The binder covers a broad, helical face of a chemotaxis protein from Nostocales. A tyrosine lies near the middle of this surface, surrounded by polar and charged side chains, with a hydrophobic patch toward either end.

Target sequence: MSKELTPDDLQQQAENYRKVVKASMDRRDTLKAKIKDFKQQKVSGAKIKGLEDEIRLLDSQTQDLLSKAYDLDALGIMSIMTNLENAKEQIKATTDKVLKAIQKFNDMKELLRVLSLFVRLGAAIVNTVATGGAPADQIATLVSEVDNLTFNL

Starting design, a 94-residue minibinder: DDEDEDEDEYDGDLYVDDAEKHTKRQEEIVDELKEMKKEGKISDEEFKKLKDRIAEILKKWEEDFEWLAEEGLVSKEFLEKKKKVLEKILEKLQ

Folding the sequences together gives this model.
Amino acid sequence: MSKELTPDDLQQQAENYRKVVKASMDRRDTLKAKIKDFKQQKVSGAKIKGLEDEIRLLDSQTQDLLSKAYDLDALGIMSIMTNLENAKEQIKATTDKVLKAIQKFNDMKELLRVLSLFVRLGAAIVNTVATGGAPADQIATLVSEVDNLTFNL
Amino acid sequence: DDEDEDEDEYDGDLYVDDAEKHTKRQEEIVDELKEMKKEGKISDEEFKKLKDRIAEILKKWEEDFEWLAEEGLVSKEFLEKKKKVLEKILEKLQ
Repeated sequence: MSKELTPDDLQQQAENYRKVVKASMDRRDTLKAKIKDFKQQKVSGAKIKGLEDEIRLLDSQTQDLLSKAYDLDALGIMSIMTNLENAKEQIKATTDKVLKAIQKFNDMKELLRVLSLFVRLGAAIVNTVATGGAPADQIATLVSEVDNLTFNL
Repeated sequence: DDEDEDEDEYDGDLYVDDAEKHTKRQEEIVDELKEMKKEGKISDEEFKKLKDRIAEILKKWEEDFEWLAEEGLVSKEFLEKKKKVLEKILEKLQ
């Protein structure tokens, strides 16, 4: 019943990953605008390169997030039933916190850490569905780690 | 300062390879679904729901590819190739 991840739940989680990707790309646009502004102000090349490196790291995480969305799309089609109790609400709440972190964190290292955890959460969900629930503790742990990084939001 | 204002030069090779993997898997899923229907393993109602779901998913994937091309993370040539692959998969659902 409502305790199982349905095909619709997997579809919703794929959409949640797409939302995080879109928000991350808005942040990417902000970084690109900052680079353009720094170039007009003739700020040193080293500072601009640092921002370009941040964009490359963000793009790598964004690609991983989108790949997990496509994994979830495929699994949702297979109509896989799972025994993940309470994971549905925790995953939704975690997604909202990640979206807020993308908008509010100024420190790129903190943001990339949150995105990395969200990628790992997506992988844990996929593995749980594929193995019939074995890594449920990993999902709870990753949710807790995101909560810890985002609790002041 | 000589960093290029770039299209990101299609540094999205991972996006390209990843898209190939995922579209191939969707085509295999469609092939399996059609075989299951032919063998009577799923009802007409179940088959229709899965067809509609796959079509909705592939439309979202096309939108993602269009957006990646707009952002310069993949080429317009990649986009046109992938649109054709998605159309092929959708035609198999018929």

The binder's first helix runs along target Gln63, Ser67, Asp71 and Ala74. Its second stretches from target Ile77, past Tyr70, to the patch around Met25. Every structure and outcome here comes from computation, with no experimental measurement behind it.

## Step 1: A charge reversal in the opening loop

Asp8→Lys changes a residue in the binder's acidic opening loop that has no lasting contact with the target. The calculation favors the mutation, and this design becomes the running best. The binder shifts on the target, but the lysine finds no stable partner either, so direct contacts do not explain the gain.

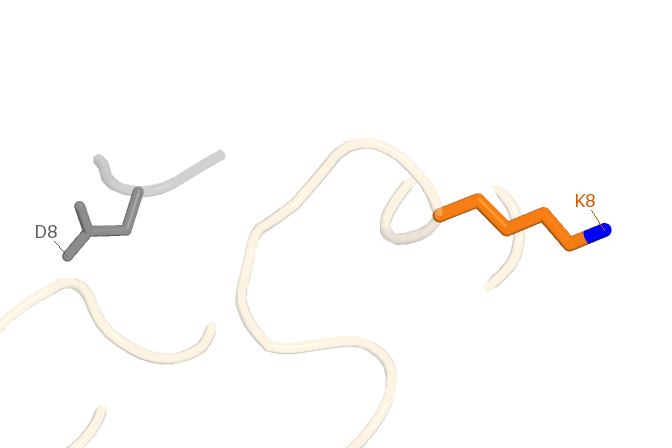
Asp8→Lys, with the old binder laid onto the new pose, the old side chain gray and the new one orange; target residues, otherwise blue, are too distant to appear. Here and below, any dashes link polar atoms that lie close in one sampled model; a bond that most other predictions lack is treated as absent in the text.

## Step 2: A charge reversal in the second helix

Glu66→Lys alters another binder residue without a regular partner. The calculation is indifferent, and Glu66 stays. The lysine does not engage the target. Nearby, binder Asp64 settles against target Arg18 but loses its hydrogen bond to Tyr70, while binder Phe65 and Arg25 slip off target Tyr70 and Ala74, respectively.

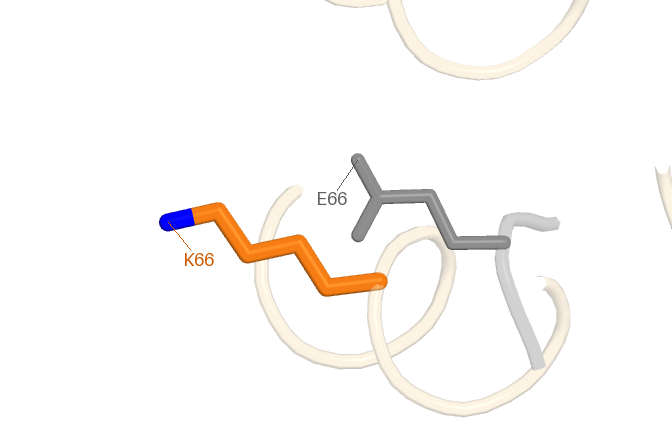
Glu66→Lys, with no target residue near enough to draw.

## Step 3: Both ends of the second helix

In Leu50→Lys/Trp67→Phe, the outgoing leucine rests on target Ile80, and the tryptophan on target Val21 and Met25. The pair is strongly favored by the calculation, and both mutations are carried forward.

Lys50 hydrogen-bonds to the backbone of target Ile77, while Phe67 lies against target Lys22 and Met25. Elsewhere, binder Leu14 and Tyr15 gain hydrogen bonds with target Gln63, and binder Leu68 meets target Leu66, although binder Glu71 loses a salt bridge to target Arg28. Lysine can donate a hydrogen bond that leucine's side chain cannot, and the smaller ring may let the helix seat better. Either could account for the gain.

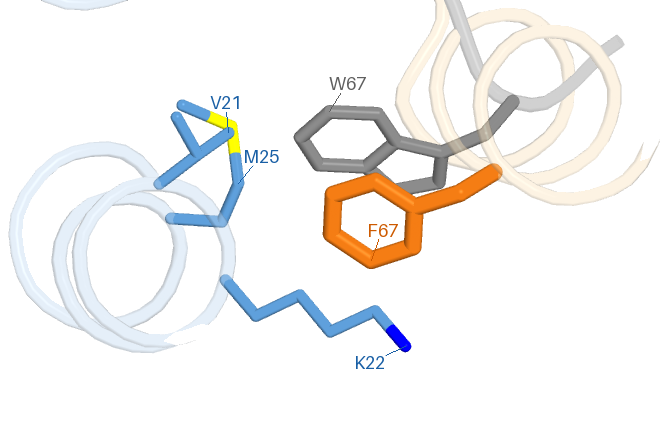
Trp67→Phe beside target Val21, Lys22 and Met25.

## Step 4: An acid facing an acid

Glu71→Gln neutralizes a side chain that leans on target Met25, close to the negative charge of target Asp29. The result is about even, leaving the running best unchanged. Gln71 keeps the Met25 contact, and its backbone hydrogen-bonds to target Arg28. The repulsion it removes may be weak, perhaps screened by water.

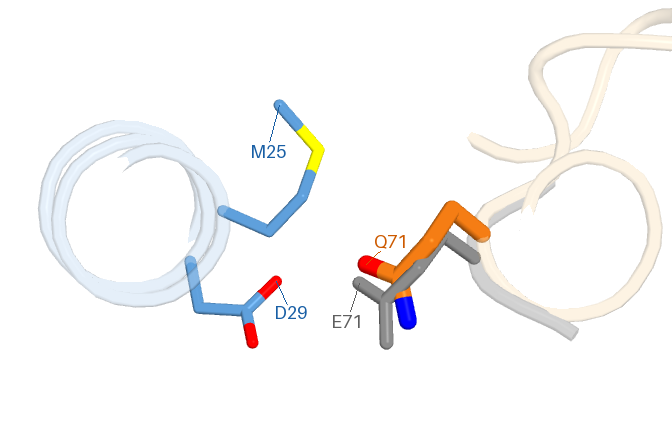
Glu71→Gln with target Met25 and Asp29.

## Step 5: A central ring and two other sites

Next comes Asp31→Ser/Ile54→Leu/Trp61→Tyr. Asp31 has no consistent partner, Ile54 touches target Ile77, and Trp61 lies against target Tyr70 while hydrogen-bonding to Asp73. The calculation neither favors nor disfavors the set, which is dropped.

Ser31 remains unengaged, and Leu54 still meets target Ile77. Tyr61 stays against target Tyr70 and bonds to its backbone instead of to Asp73, plausibly an even trade.

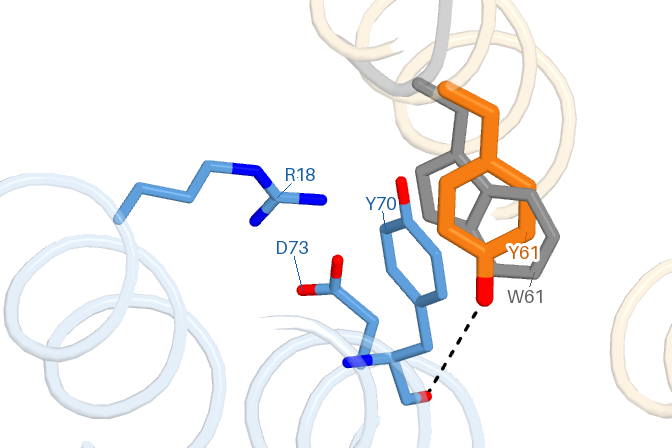
Trp61→Tyr among target Arg18, Tyr70 and Asp73.

## Step 6: Amides for charges

Arg25→Asn/Glu71→Gln replaces an arginine that has no persistent contact in the running best, along with the glutamate beside target Met25 and Asp29. Little changes in the calculation, and neither mutation is kept. Asn25 only grazes target Ala74, Gln71 behaves as in step 4, and the backbone of binder Leu14 loses its bond to target Gln63. Neither charge seems essential in this setting.

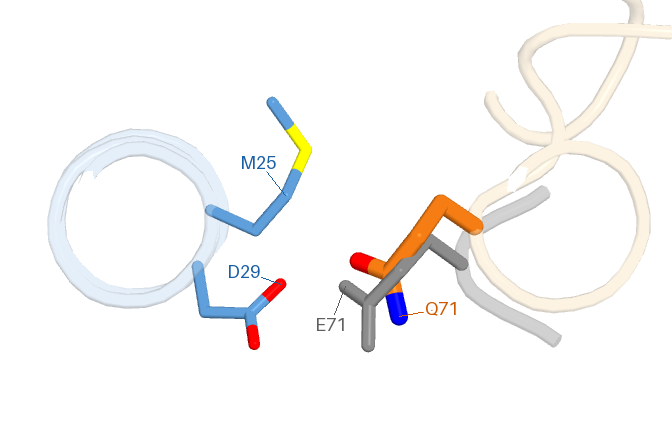
Glu71→Gln, from the paired mutations, near target Met25 and Asp29.

## Step 7: A shorter acid and an indole

In Glu7→Asp/Arg53→Trp, the glutamate merely brushes target Lys32. The arginine is much busier: it forms a salt bridge with target Asp8, hydrogen-bonds to the target backbone at Pro7 and Gly76, and presses against Pro7 and Ile77. This pair is disfavored by the calculation and discarded.

Asp7 holds no contact. Trp53 touches target Pro7 and Gln11 and hydrogen-bonds to the latter, but the salt bridge and backbone bonds are gone. Losing that polar network is the likelier cause, though neither mutation is tested alone.

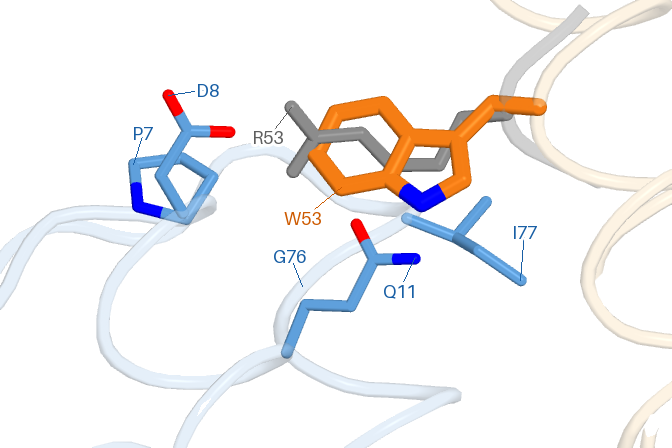
Arg53→Trp with target Pro7, Asp8, Gln11, Gly76 and Ile77.

## Step 8: A phenylalanine and two leucines

Tyr15→Phe/Gln26→Leu/Ile54→Leu spans both interface helices. Tyr15 sits on target Gln63 and bonds to its backbone, Gln26 skims target Ala74 and Ile77, and Ile54 contacts that same Ile77. The calculation favors the combination, making it the running best.

Phe15 gives up the hydrogen bond but now covers target Thr62 as well as Gln63. Leu26 lightly touches target Ile77, and Leu54 takes over the isoleucine's contact. Broader nonpolar packing may help, but the credit cannot be assigned to one mutation.

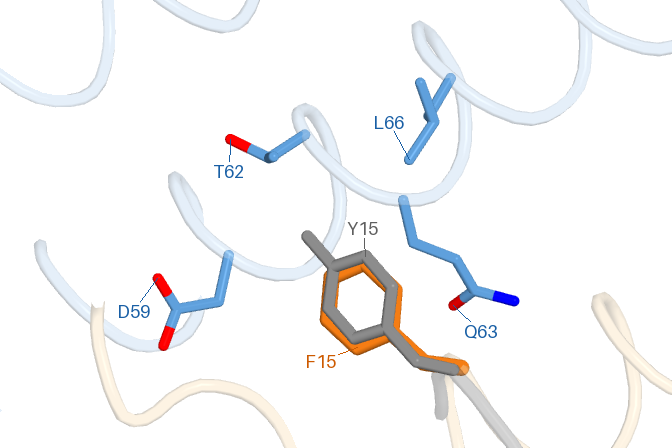
Tyr15→Phe beside target Asp59, Thr62, Gln63 and Leu66.

## Step 9: Three smaller side chains

With Ile57→Val/Trp61→Tyr/Leu93→Val, the residues replaced are an isoleucine against target Asp73 and Ile77, the tryptophan that engages target Tyr70 and Asp73, and a third-helix leucine with no regular contact. The outcome is essentially level, so the running best stands.

Val57 reaches the same partners, and Tyr61 keeps target Tyr70 without the Asp73 bond. Binder Asp18 gains contacts with target Gln63 and Ser67, while some others lapse. Ring packing may matter more at position 61 than that particular hydrogen bond.

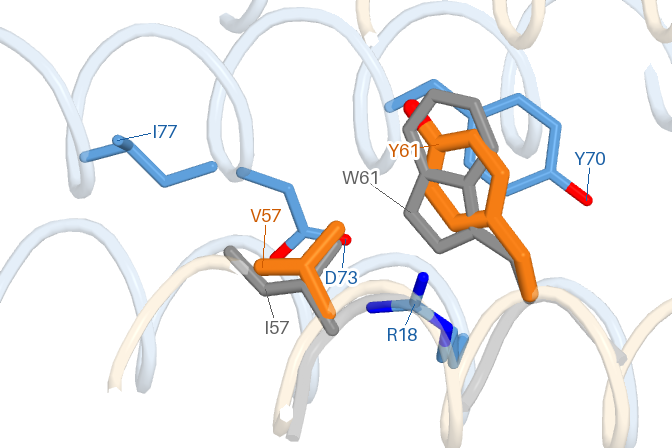
Trp61→Tyr and Ile57→Val with target Arg18, Tyr70, Asp73 and Ile77.

## Step 10: Trimming both helices

His22→Thr/Ile29→Val/Glu71→Gly shortens three interface residues. His22 hydrogen-bonds to target Ser67 and nestles against Ser67, Tyr70 and Asp71. Ile29 meets target Ala74, Ile77 and Met78, while Glu71 contacts target Met25 and Arg28. The calculation strongly disfavors the set, and it is dropped.

Val29 retains its partners, but Thr22 hardly reaches target Tyr70, and Gly71 keeps only the backbone bond to target Arg28. Binder Asp18 also loses its bond to target Ser67, and binder Arg53 loses packing, despite gains elsewhere. The gap at position 22 is a plausible cause, and glycine may also loosen the second helix.

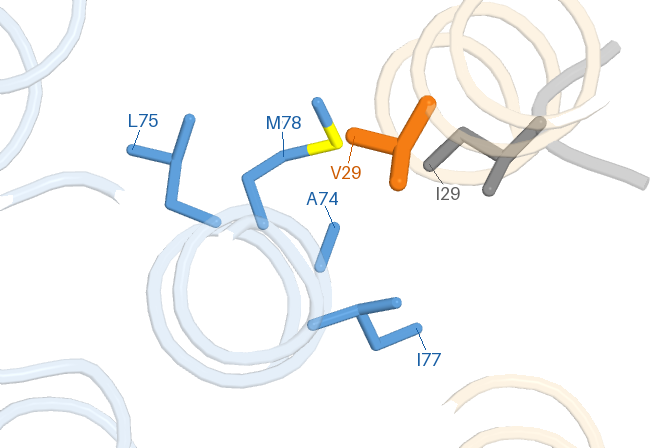
Ile29→Val against target Ala74, Leu75, Ile77 and Met78.

## Step 11: Around target Ile77 and Met78

Glu32→Val/Lys50→Gln swaps a glutamate resting on target Met78 and the lysine bonded to the backbone of target Ile77. Heavily disfavored by the calculation, the pair goes no further.

Val32 loses touch with the target, and Gln50 only skims target Ile77, Met78 and Ser79. Binder Ile29 also comes off target Met78, and binder Phe15 off target Thr62. Together with step 3, this suggests that the lysine helps anchor this edge, although position 50 never changes alone.

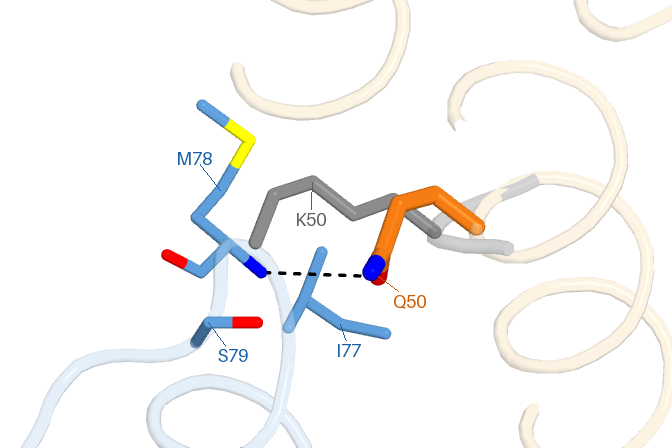
Lys50→Gln near target Ile77, Met78 and Ser79.

## Step 12: A longer acid in the loop

Asp4→Glu lengthens a binder residue that sits near the like charge of target Glu52. The calculation registers no real difference, and Asp4 remains. Glu4 has no settled contact, so the repulsion appears to ease, but it may cost little in a loop that is probably mobile.

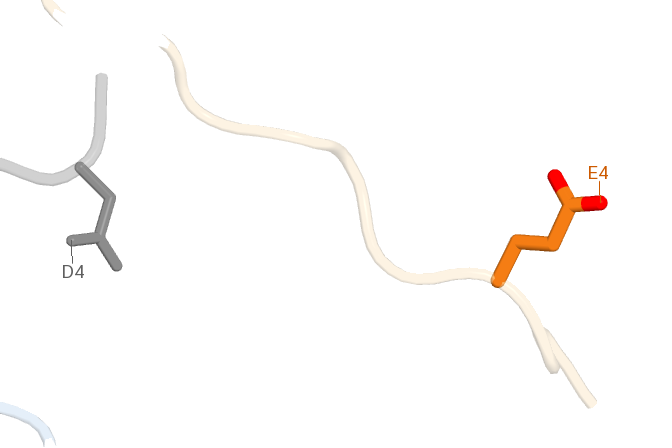
Asp4→Glu, with the old binder laid onto the new pose and no target residue close enough to show.

## Step 13: Positions 61 and 71 together

Trp61→Tyr/Glu71→Gln revisits the ring by target Tyr70 and Asp73 and the acid by target Met25, Arg28 and Asp29. It comes out roughly equal to the running best and is not adopted. The Asp73 bond and the Asp29 repulsion both disappear, while packing on Tyr70 and Met25 survives. That preserved packing probably explains the tolerance.

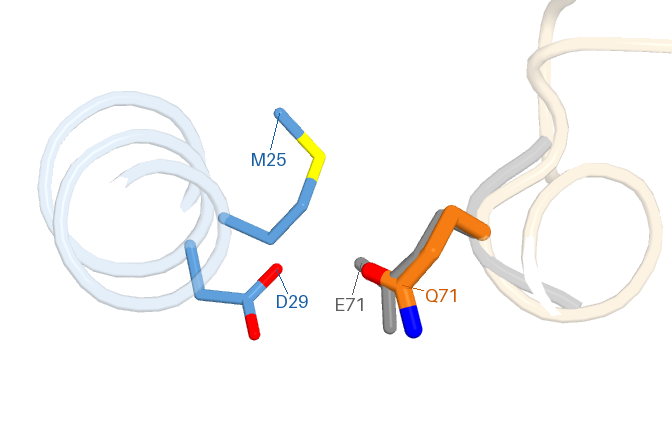
Glu71→Gln next to target Met25 and Asp29.

## Step 14: One ring for another

His22→Phe changes only the histidine that lies against target Ser67, Tyr70 and Asp71 and hydrogen-bonds to the serine. The mutation is disfavored by the calculation, so histidine stays.

Phe22 touches the same residues but cannot form the hydrogen bond, and binder Phe15 loses contact with target Thr62. Filling the space is apparently not enough: this partly polar site seems to suit a ring with a polar edge.

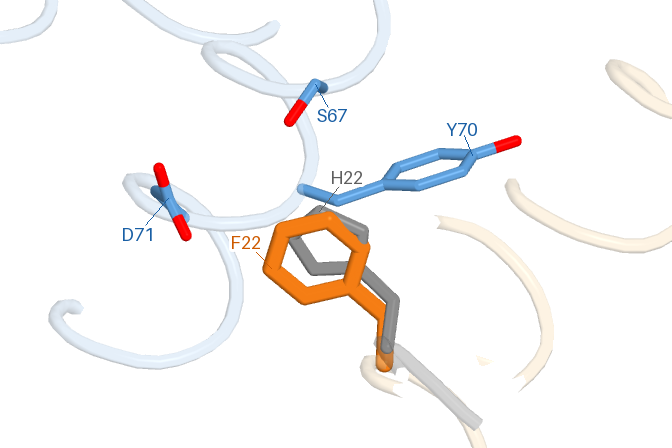
His22→Phe with target Ser67, Tyr70 and Asp71.

## Step 15: Along the first helix

Asp18→Tyr/His22→Leu/Ile29→Met replaces the aspartate and histidine that hydrogen-bond to target Ser67, plus the isoleucine against target Ala74, Ile77 and Met78. The calculation disfavors this by a wide margin, and the running best is retained.

Tyr18 lies on target Gln63 and Ser67 without the hydrogen bond. Leu22 keeps only target Tyr70, Met29 keeps only target Ala74, and binder Phe65 leaves Tyr70. Lost polar bonds and poorer fit probably both contribute. Every replacement tried for His22 gives up its bond to Ser67.

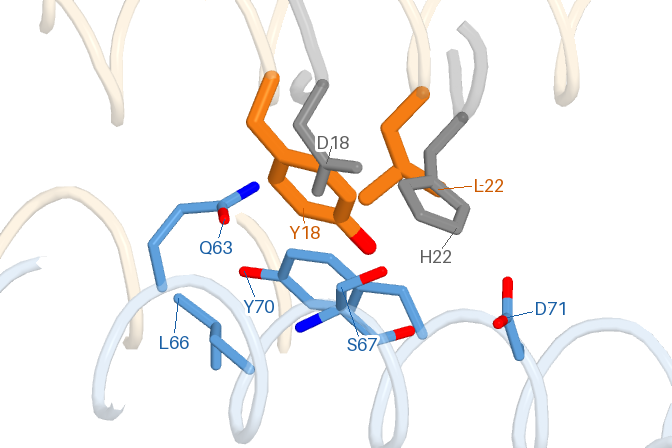
Asp18→Tyr and His22→Leu with target Gln63, Leu66, Ser67, Tyr70 and Asp71.

## The resulting design

The best design overall is the one from step 8, carrying Asp8→Lys/Tyr15→Phe/Gln26→Leu/Leu50→Lys/Ile54→Leu/Trp67→Phe. The calculation strongly favors it over the start, and its interface is predicted with confidence.

Final sequence: DDEDEDEKEYDGDLFVDDAEKHTKRLEEIVDELKEMKKEGKISDEEFKKKKDRLAEILKKWEEDFEFLAEEGLVSKEFLEKKKKVLEKILEKLQ

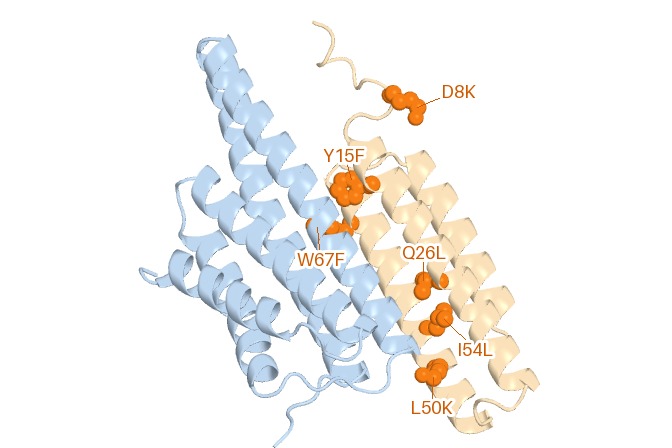
The final complex, with the target pale blue, the binder pale orange and side chains that differ from the start as orange spheres.

## What this target wants

At the center, the predictions favor polar side chains facing target Ser67. Binder His22 has the clearest support, with Asp18 bonding alongside it. Position 61 accepts tryptophan or tyrosine against target Tyr70, and the untested salt bridges from binder Lys60 and Asp64 to target Glu15 and Arg18 flank that contact.

Around target Ile77 and Met78, the favored design combines aliphatic residues at binder positions 29, 54 and 57 with long basic ones: Lys50 for the target backbone and Arg53 for target Asp8. Phenylalanines at 15 and 67 cover target Gln63 and Met25. These preferences come from grouped mutations, so each is less certain individually.

The predictions argue against trading His22, Lys50 or Arg53 for side chains that cannot keep their polar bonds, even where some packing remains. Easing the like-charge pairings at binder positions 4 and 71 brings no predicted benefit.